# Designing a minibinder against Sm D2

A site built from exposed strands and loops poses a mixed chemical problem. On the small nuclear ribonucleoprotein Sm D2, leucine, isoleucine and proline side chains lie among charged and polar ones. A binder must cover the nonpolar surface without stripping water from polar groups and leaving them unpartnered.

Target sequence: MSLLNKPKSEMTPEELQKREEEEFNTGPLSVLTQSIKNNTQVLINCRNNKKLLGRVKAFDRHCNMVLENVKEIWTEVPKSGKGKKKSKPVNKDRYISKMFLRGNSVIVVLRNPLIAGK

Starting binder sequence: PSLAELWEEMVEAVQLFGRDDREFLERYRIVRRGFEELKRTASPADRRDIEAYIAFLDEMAREAREALAQ

Folding the sequences together gives this model.
């Protein structure tokens, strides 16, 4: 029986640390753990209409992340003045050497299949 | 090509988005076809990953096509 089934209020400090390790290795955040271990890239969709390609250097249980070597990608639609149809979209990107990403901005993280040995 | 090889090709194509959308679309078509072919024989877990990769690329392709349209 894993520590994930035990109330935290009943845990020793050692059990709490082991529970966190189990959670990061087997839970929904395991993709980030694997990215760090293998120094692999991930693709991330964010709520602010941006996509990120980068390497995860650190994360926490709230999915806050430190990313490195990031290509940030987004699309802008220039406004053409009052009441007019939207202009043609413009696709943009930038390089960010290191950034902090808040977990509440993350929609989905696409894992690198190399981590799974495929 | 393997799933890992297609992932690397996808990442290379993504590097072109916003810089050369026409070349991005050319690479996108090749990579997408590869993912579709691999999906036919993939495990259920791999199929889910492949579908997510295709969806990610398809969204970018729609944006690239709109950016190139007159």

All structures and binding outcomes described here were computed rather than measured.

The starting binder had 70 residues in three helices. From helix 1, W7 lay against the target's V42, L43 and R111 to P113 loop, while F17 met target I73 and N91. In helix 2, D21 hydrogen-bonded to that same asparagine. Helix 3 brought Y53 and F56 against target L110, with D49 and E59 pairing with target R111 and K51, respectively. Each candidate was made from, and compared with, the best design so far, called the incumbent. Edits always refer to the binder.

## 1. F17L

F17L decreased predicted affinity. The helix 1 phenylalanine had rested against the target's I73 and N91, and with leucine the binder could not be placed reliably. Leucine is also hydrophobic, so the loss suggests that the size or flat face of the ring mattered. The starting design remained the incumbent.

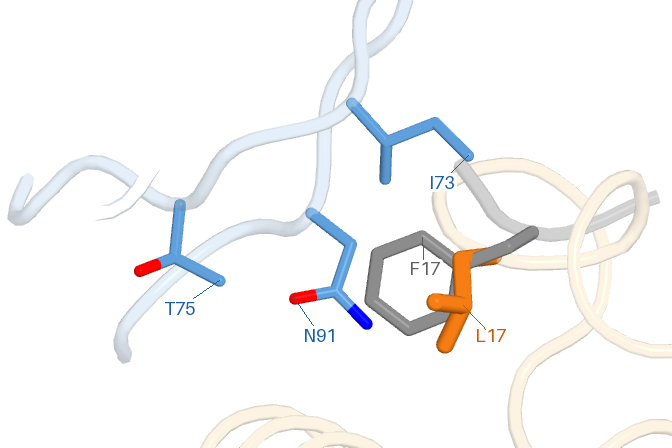
F17L is shown with the old side chain in gray, the new one in orange, and target I73, T75 and N91 in blue. Dashes in these pictures mark polar contacts in a single prediction; the text goes by what most predictions agree on, which may be fewer bonds.

## 2. D49F

D49F made a far poorer predicted binder and was dropped. In helix 3, the aspartate had formed a salt bridge with the target's R111. The candidate had no dependable bound structure, but a likely explanation is that phenylalanine removed the arginine's negative partner and put a bulky nonpolar group in its place.

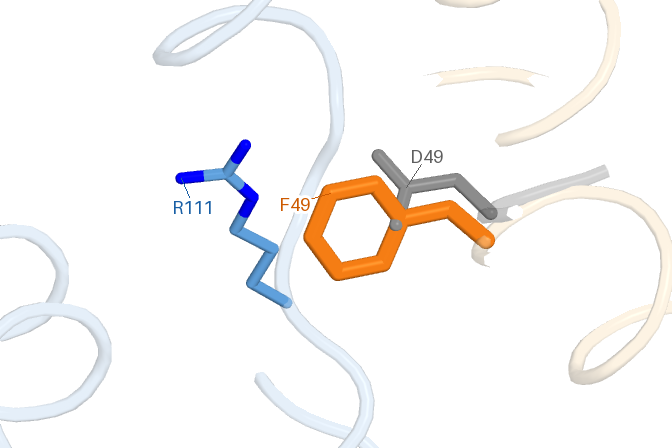
D49F is shown beside target R111.

## 3. A69P

A69P was predicted to improve binding. In the binder's C-terminal tail, A69 had made a backbone hydrogen bond to the target's K88. Proline only grazed that lysine, and the neighboring binder residue L68 took up a backbone hydrogen bond to it. Because proline restricts backbone rotation, it may have settled the tail in a useful shape. This candidate became the incumbent.

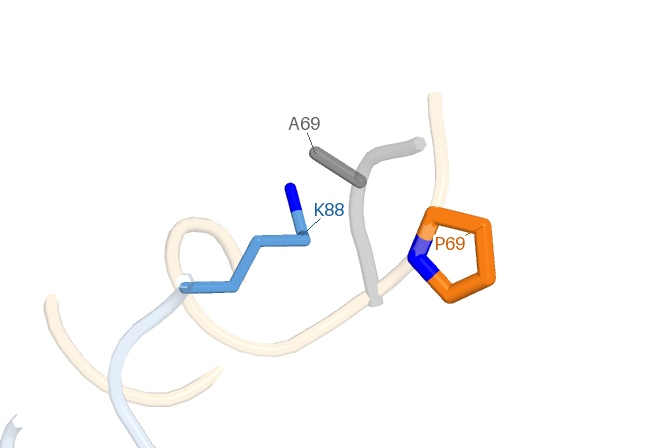
A69P is shown with target K88.

## 4. F17M+M60V

F17M+M60V brought a predicted loss. Methionine at position 17 still met the target's I73 and N91. In helix 3, M60 had reached both K51 and I73 of the target, whereas the shorter valine reached only K51. The binder's Q15 gained contact with target L53. Losing the ring, losing reach, or both could have weakened the packing around target I73. Neither edit was kept.

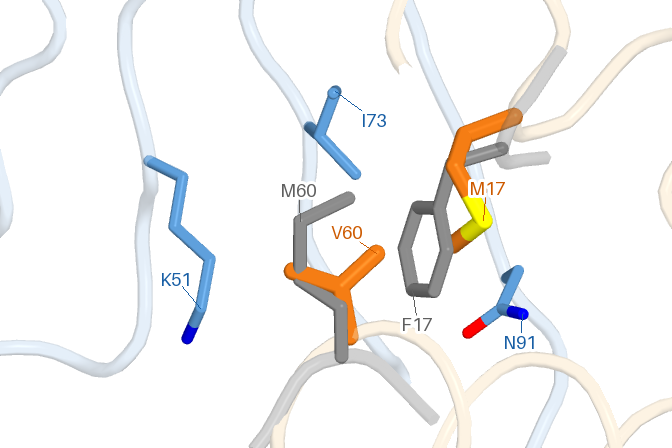
F17M+M60V is shown with target K51, I73 and N91.

## 5. D20S

With D20S, predicted affinity increased. Neither aspartate nor serine at this binder loop position kept up a contact with the target, so the contacts do not explain the gain. An indirect effect of charge or loop shape is possible. D20S joined A69P in the incumbent.

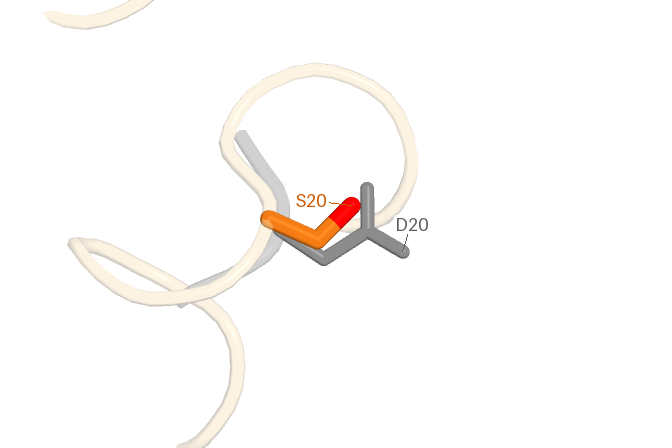
D20S is shown with no target residue near enough to draw.

## 6. F56W+E66V

F56W+E66V was predicted to impair binding. Both positions lie in helix 3. Tryptophan retained the phenylalanine's contacts with target L43, N45, K51 and L110 and added a hydrogen bond to N45, while valine lay against target P89 as glutamate had. These contacts do not account for the loss or show which edit caused it. An added hydrogen bond does not guarantee a predicted gain, and the pair was discarded.

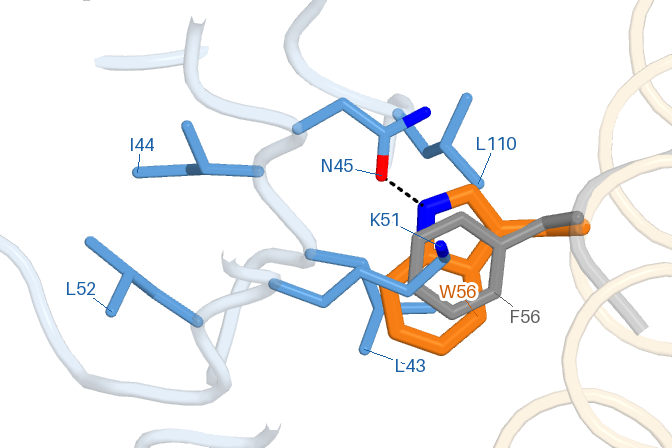
F56W is shown among target L43, I44, N45, K51, L52 and L110.

## 7. A67K

Predicted affinity decreased sharply with A67K. The alanine, late in helix 3, had only brushed the target's P89 and N91, and the lysine candidate yielded no reliable complex. A long, charged side chain may have lacked room there, or been repelled by the target's lysine-rich loop. Alanine stayed.

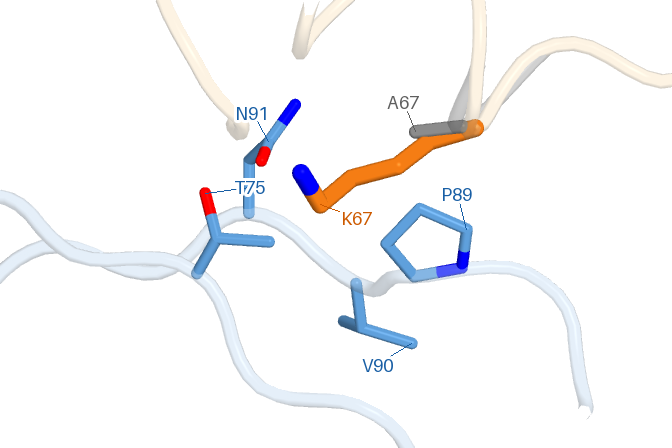
A67K is laid onto the earlier design's pose, with target T75, P89, V90 and N91.

## 8. W7Y+F17T

W7Y+F17T produced a large predicted loss and was not kept. In the incumbent, W7 lay against target V42, L43 and L110 through P113, and F17 against target I73 and N91. With both helix 1 side chains made smaller, the binder's placement became uncertain. This candidate alone could not separate the effects of the two edits.

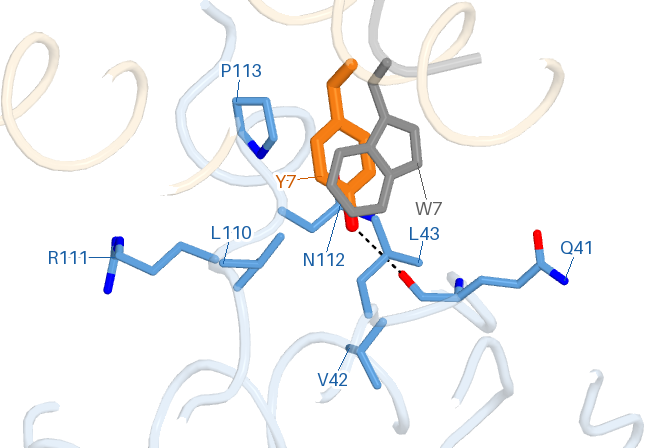
The W7Y edit of the pair is shown with target Q41 to L43 and L110 to P113.

## 9. W7Y

W7Y alone left predicted affinity essentially unchanged. Tyrosine gave up much of the tryptophan's packing but stayed against target N112 and P113 and hydrogen-bonded to the backbone of target Q41. The binder's Y53 also gained packing against target R111. The new interactions plausibly offset those lost.

This result points to F17T as the damaging edit in the previous pair, at least alongside tyrosine at position 7. With no gain from W7Y, the incumbent kept tryptophan.

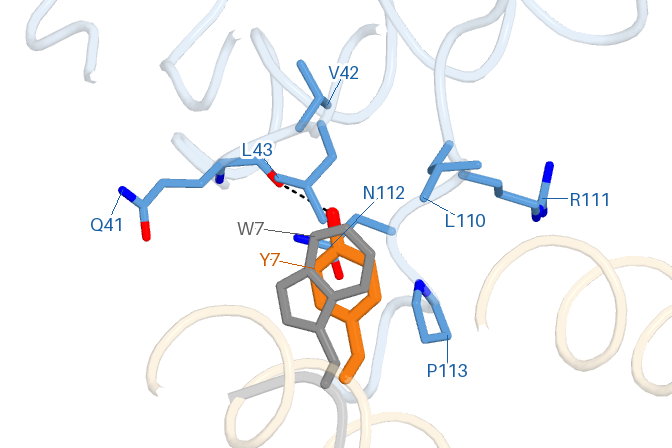
W7Y is shown with target Q41 to L43 and L110 to P113.

## 10. Q15E+D21H

Q15E+D21H gave a better predicted binder. In helix 1, Q15 had made a backbone hydrogen bond to the target's K71; glutamate instead lay against the lysine and formed a salt bridge. In helix 2, D21 had engaged target N91, whereas histidine packed against and hydrogen-bonded to both N91 and T75. Elsewhere, binder A67 gained packing against target P89, and binder R19 no longer sat near the like charge of target K71. Binder M10 lost its packing against target L43, as did binder F17 against target N91.

Both edits make chemical sense: a carboxylate complements lysine, and an imidazole ring offers a packing surface along with hydrogen-bonding atoms. Neither was tested alone, so the credit belongs to the pair, which was carried forward.

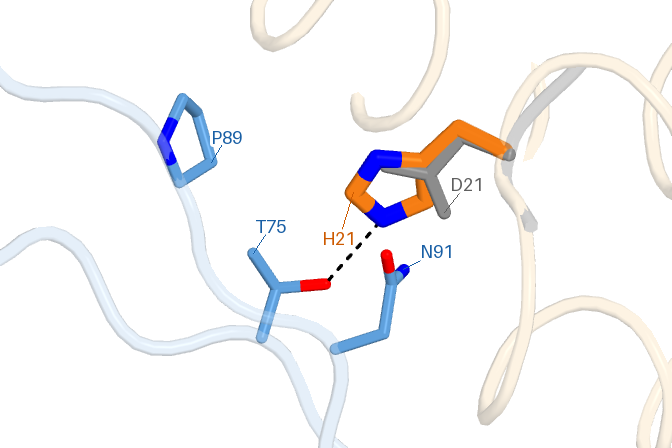
D21H is shown with the old binder laid onto the new pose, beside target T75, P89 and N91.

## 11. S20G

S20G was predicted to impair binding severely. The loop serine had made only glancing contact with target N91, and glycine had no lasting contact of its own. Yet binder E15 lost its packing and salt bridge with target K71, and binder H21 lost its hydrogen bond to target T75, although F17 regained packing against target N91. Glycine's flexibility may have loosened a loop that positioned these neighbors. Serine was retained.

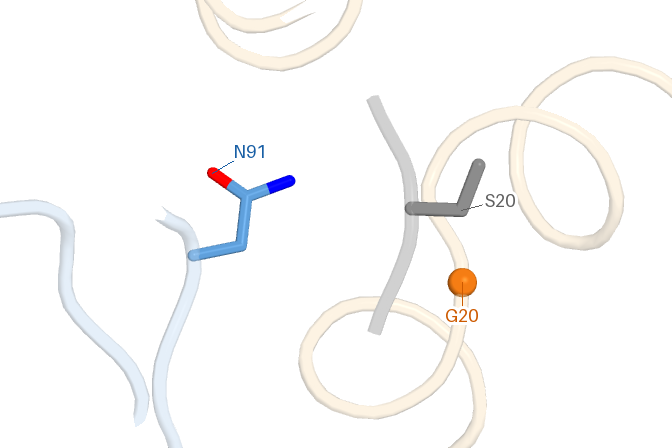
S20G is shown with target N91.

## 12. G18Y

A large predicted loss followed G18Y. This helix 1 glycine had sat just within reach of the target's I73, N91, K92 and D93. No trustworthy bound arrangement emerged with tyrosine, perhaps because its ring could not fit where the helix approached the target's strands. The incumbent stood.

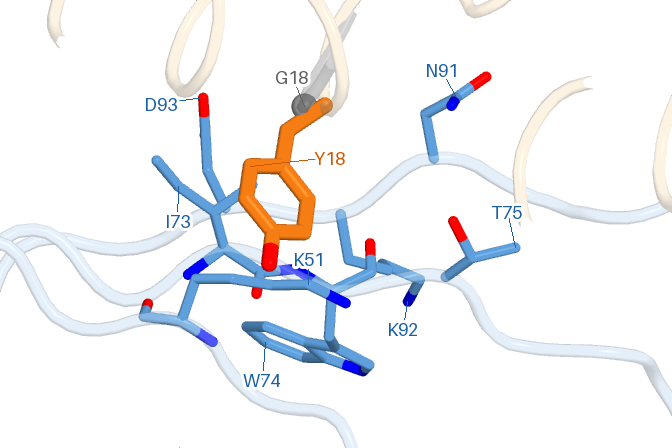
G18Y is laid onto the earlier design's pose, with target K51, I73 to T75 and N91 to D93.

## 13. F56A

F56A greatly decreased predicted affinity and was rejected. From helix 3, the ring had spanned target L43, N45, K51 and L110, and without it the binding geometry was uncertain. Alanine's methyl group probably could not cover the leucines and the nonpolar stretch of the lysine side chain.

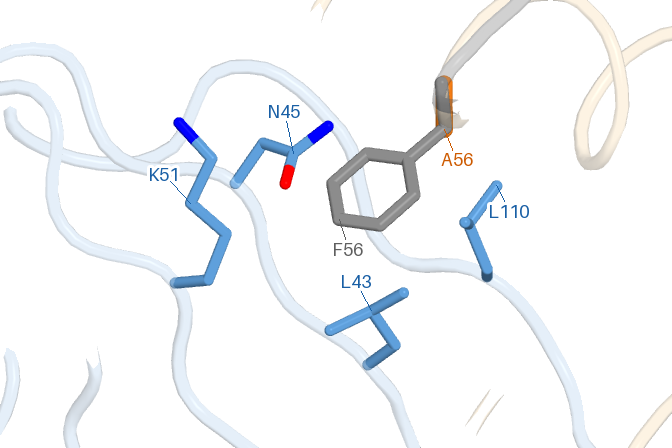
F56A is shown with target L43, N45, K51 and L110.

## 14. W7F

The W7F candidate was a much poorer predicted binder. Tryptophan had covered target L43 and L110 through P113, while phenylalanine gave no convincing complex. The earlier tolerance of tyrosine, though in a different incumbent, suggests that an aromatic ring alone was not enough. Phenylalanine has neither tryptophan's breadth nor the hydroxyl that lets tyrosine hydrogen-bond. W7 stayed.

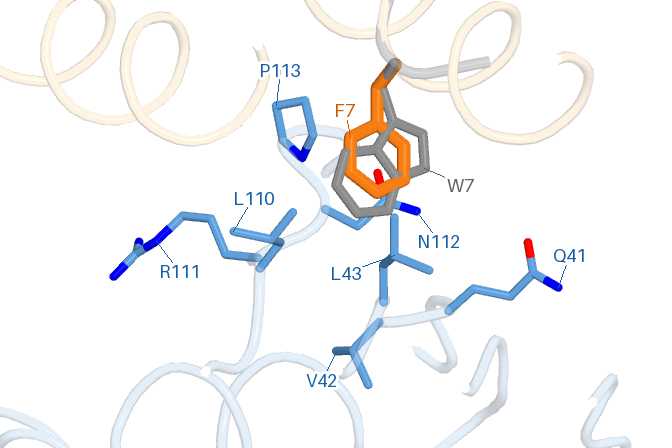
W7F is shown with target Q41 to L43 and L110 to P113.

## 15. G18V

G18V led to a steep decrease in predicted affinity. Valine packed against target I73, K92 and D93, which glycine had only skimmed, and binder F17 regained packing against target N91. However, the binder lost V14's packing against target L43, E15's against target K71, and H21's hydrogen bond to target T75. Together with G18Y, this suggests that added bulk here acted as a wedge, disturbing the surrounding interface. Glycine was kept.

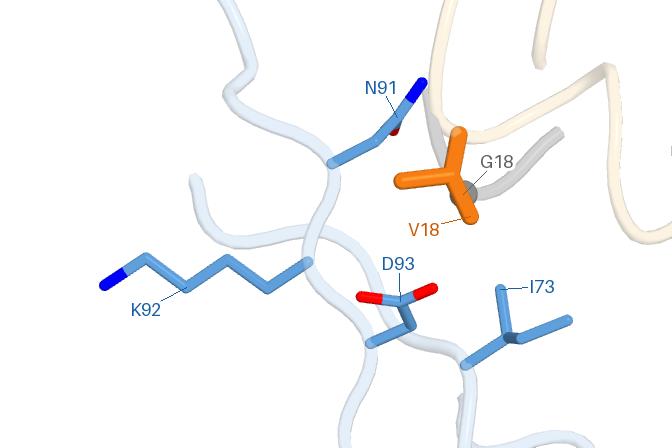
G18V is shown with target I73, N91, K92 and D93.

## 16. A4F

A4F resulted in a predicted loss. Near the start of helix 1, alanine had touched the target's L114. Phenylalanine reached P113 as well, but the binder's W7 lost contact with target L43. The larger group may have gained surface at the rim by shifting a more central residue. The edit was not adopted.

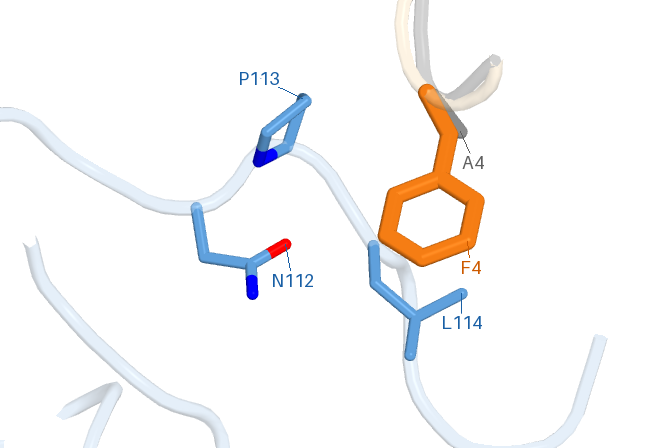
A4F is shown with target N112, P113 and L114.

## 17. M10G+V14A

M10G+V14A was predicted to impair binding greatly. In helix 1, M10 had lightly touched target L43 and L110, and V14 had rested on L43. The candidate could not be positioned with confidence. Lost nonpolar surface and glycine's tendency to destabilize helices are both plausible causes, and the paired edits leave them unresolved. The incumbent was unchanged.

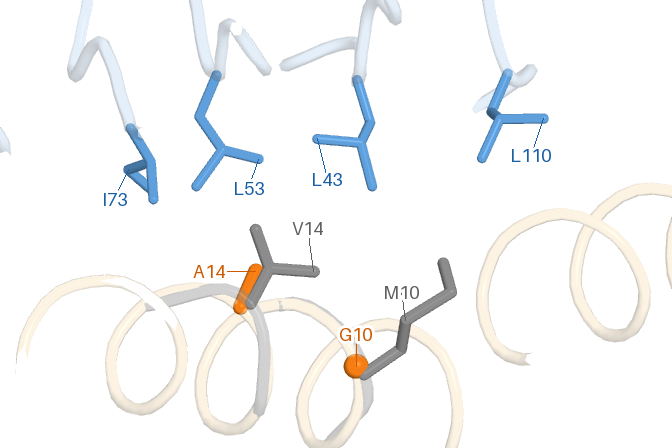
M10G+V14A is laid onto the earlier design's pose, with target L43, L53, I73 and L110.

## The final design and what the target favors

The best design carried Q15E+D20S+D21H+A69P. It was a far better predicted binder than the start, and its interface was modelled with confidence.

Final binder sequence: PSLAELWEEMVEAVELFGRSHREFLERYRIVRRGFEELKRTASPADRRDIEAYIAFLDEMAREAREALPQ

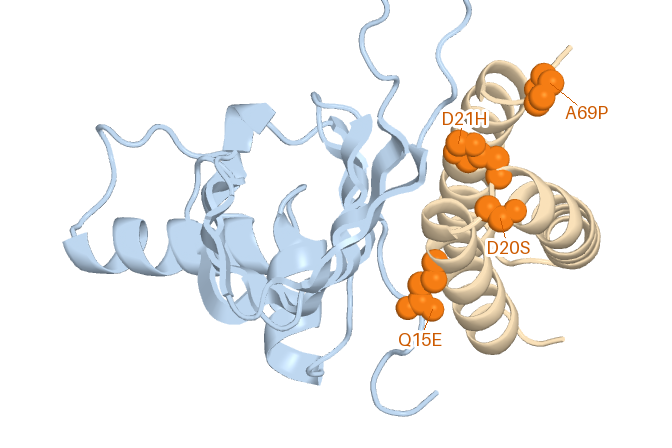
The final complex is shown with the target in pale blue, the binder in pale orange, and side chains that differ from the start as orange spheres.

The predictions favor aromatic side chains over the target's nonpolar patches: binder W7 against target L43 and L110 through P113, F17 against target I73, and F56 across target L43, N45, K51 and L110. Tyrosine appears acceptable at position 7. Binder V11, V14 and Y53 complete this packing, although their individual contributions were not isolated.

Around that core, the predictions favor complementary polar groups. Binder E15, D49 and E63 pair with target K71, R111 and K51, respectively, and binder H21 hydrogen-bonds to target T75 and N91. E15 and H21 are supported as a pair, while E63 was never edited. Serine at binder position 20 and proline at 69 are also favored despite little direct contact.

The predictions argue against adding bulk at binder G18 or A4, placing lysine at 67 or glycine at 20, trading the acid at 49 for a nonpolar ring, and trimming positions 10 and 14 together. They also disfavor phenylalanine at 7 and removal of the ring at 17 or 56. The preferred binder offers broad rings to nonpolar surface, acids to basic side chains, and small residues where its helices come close to the target.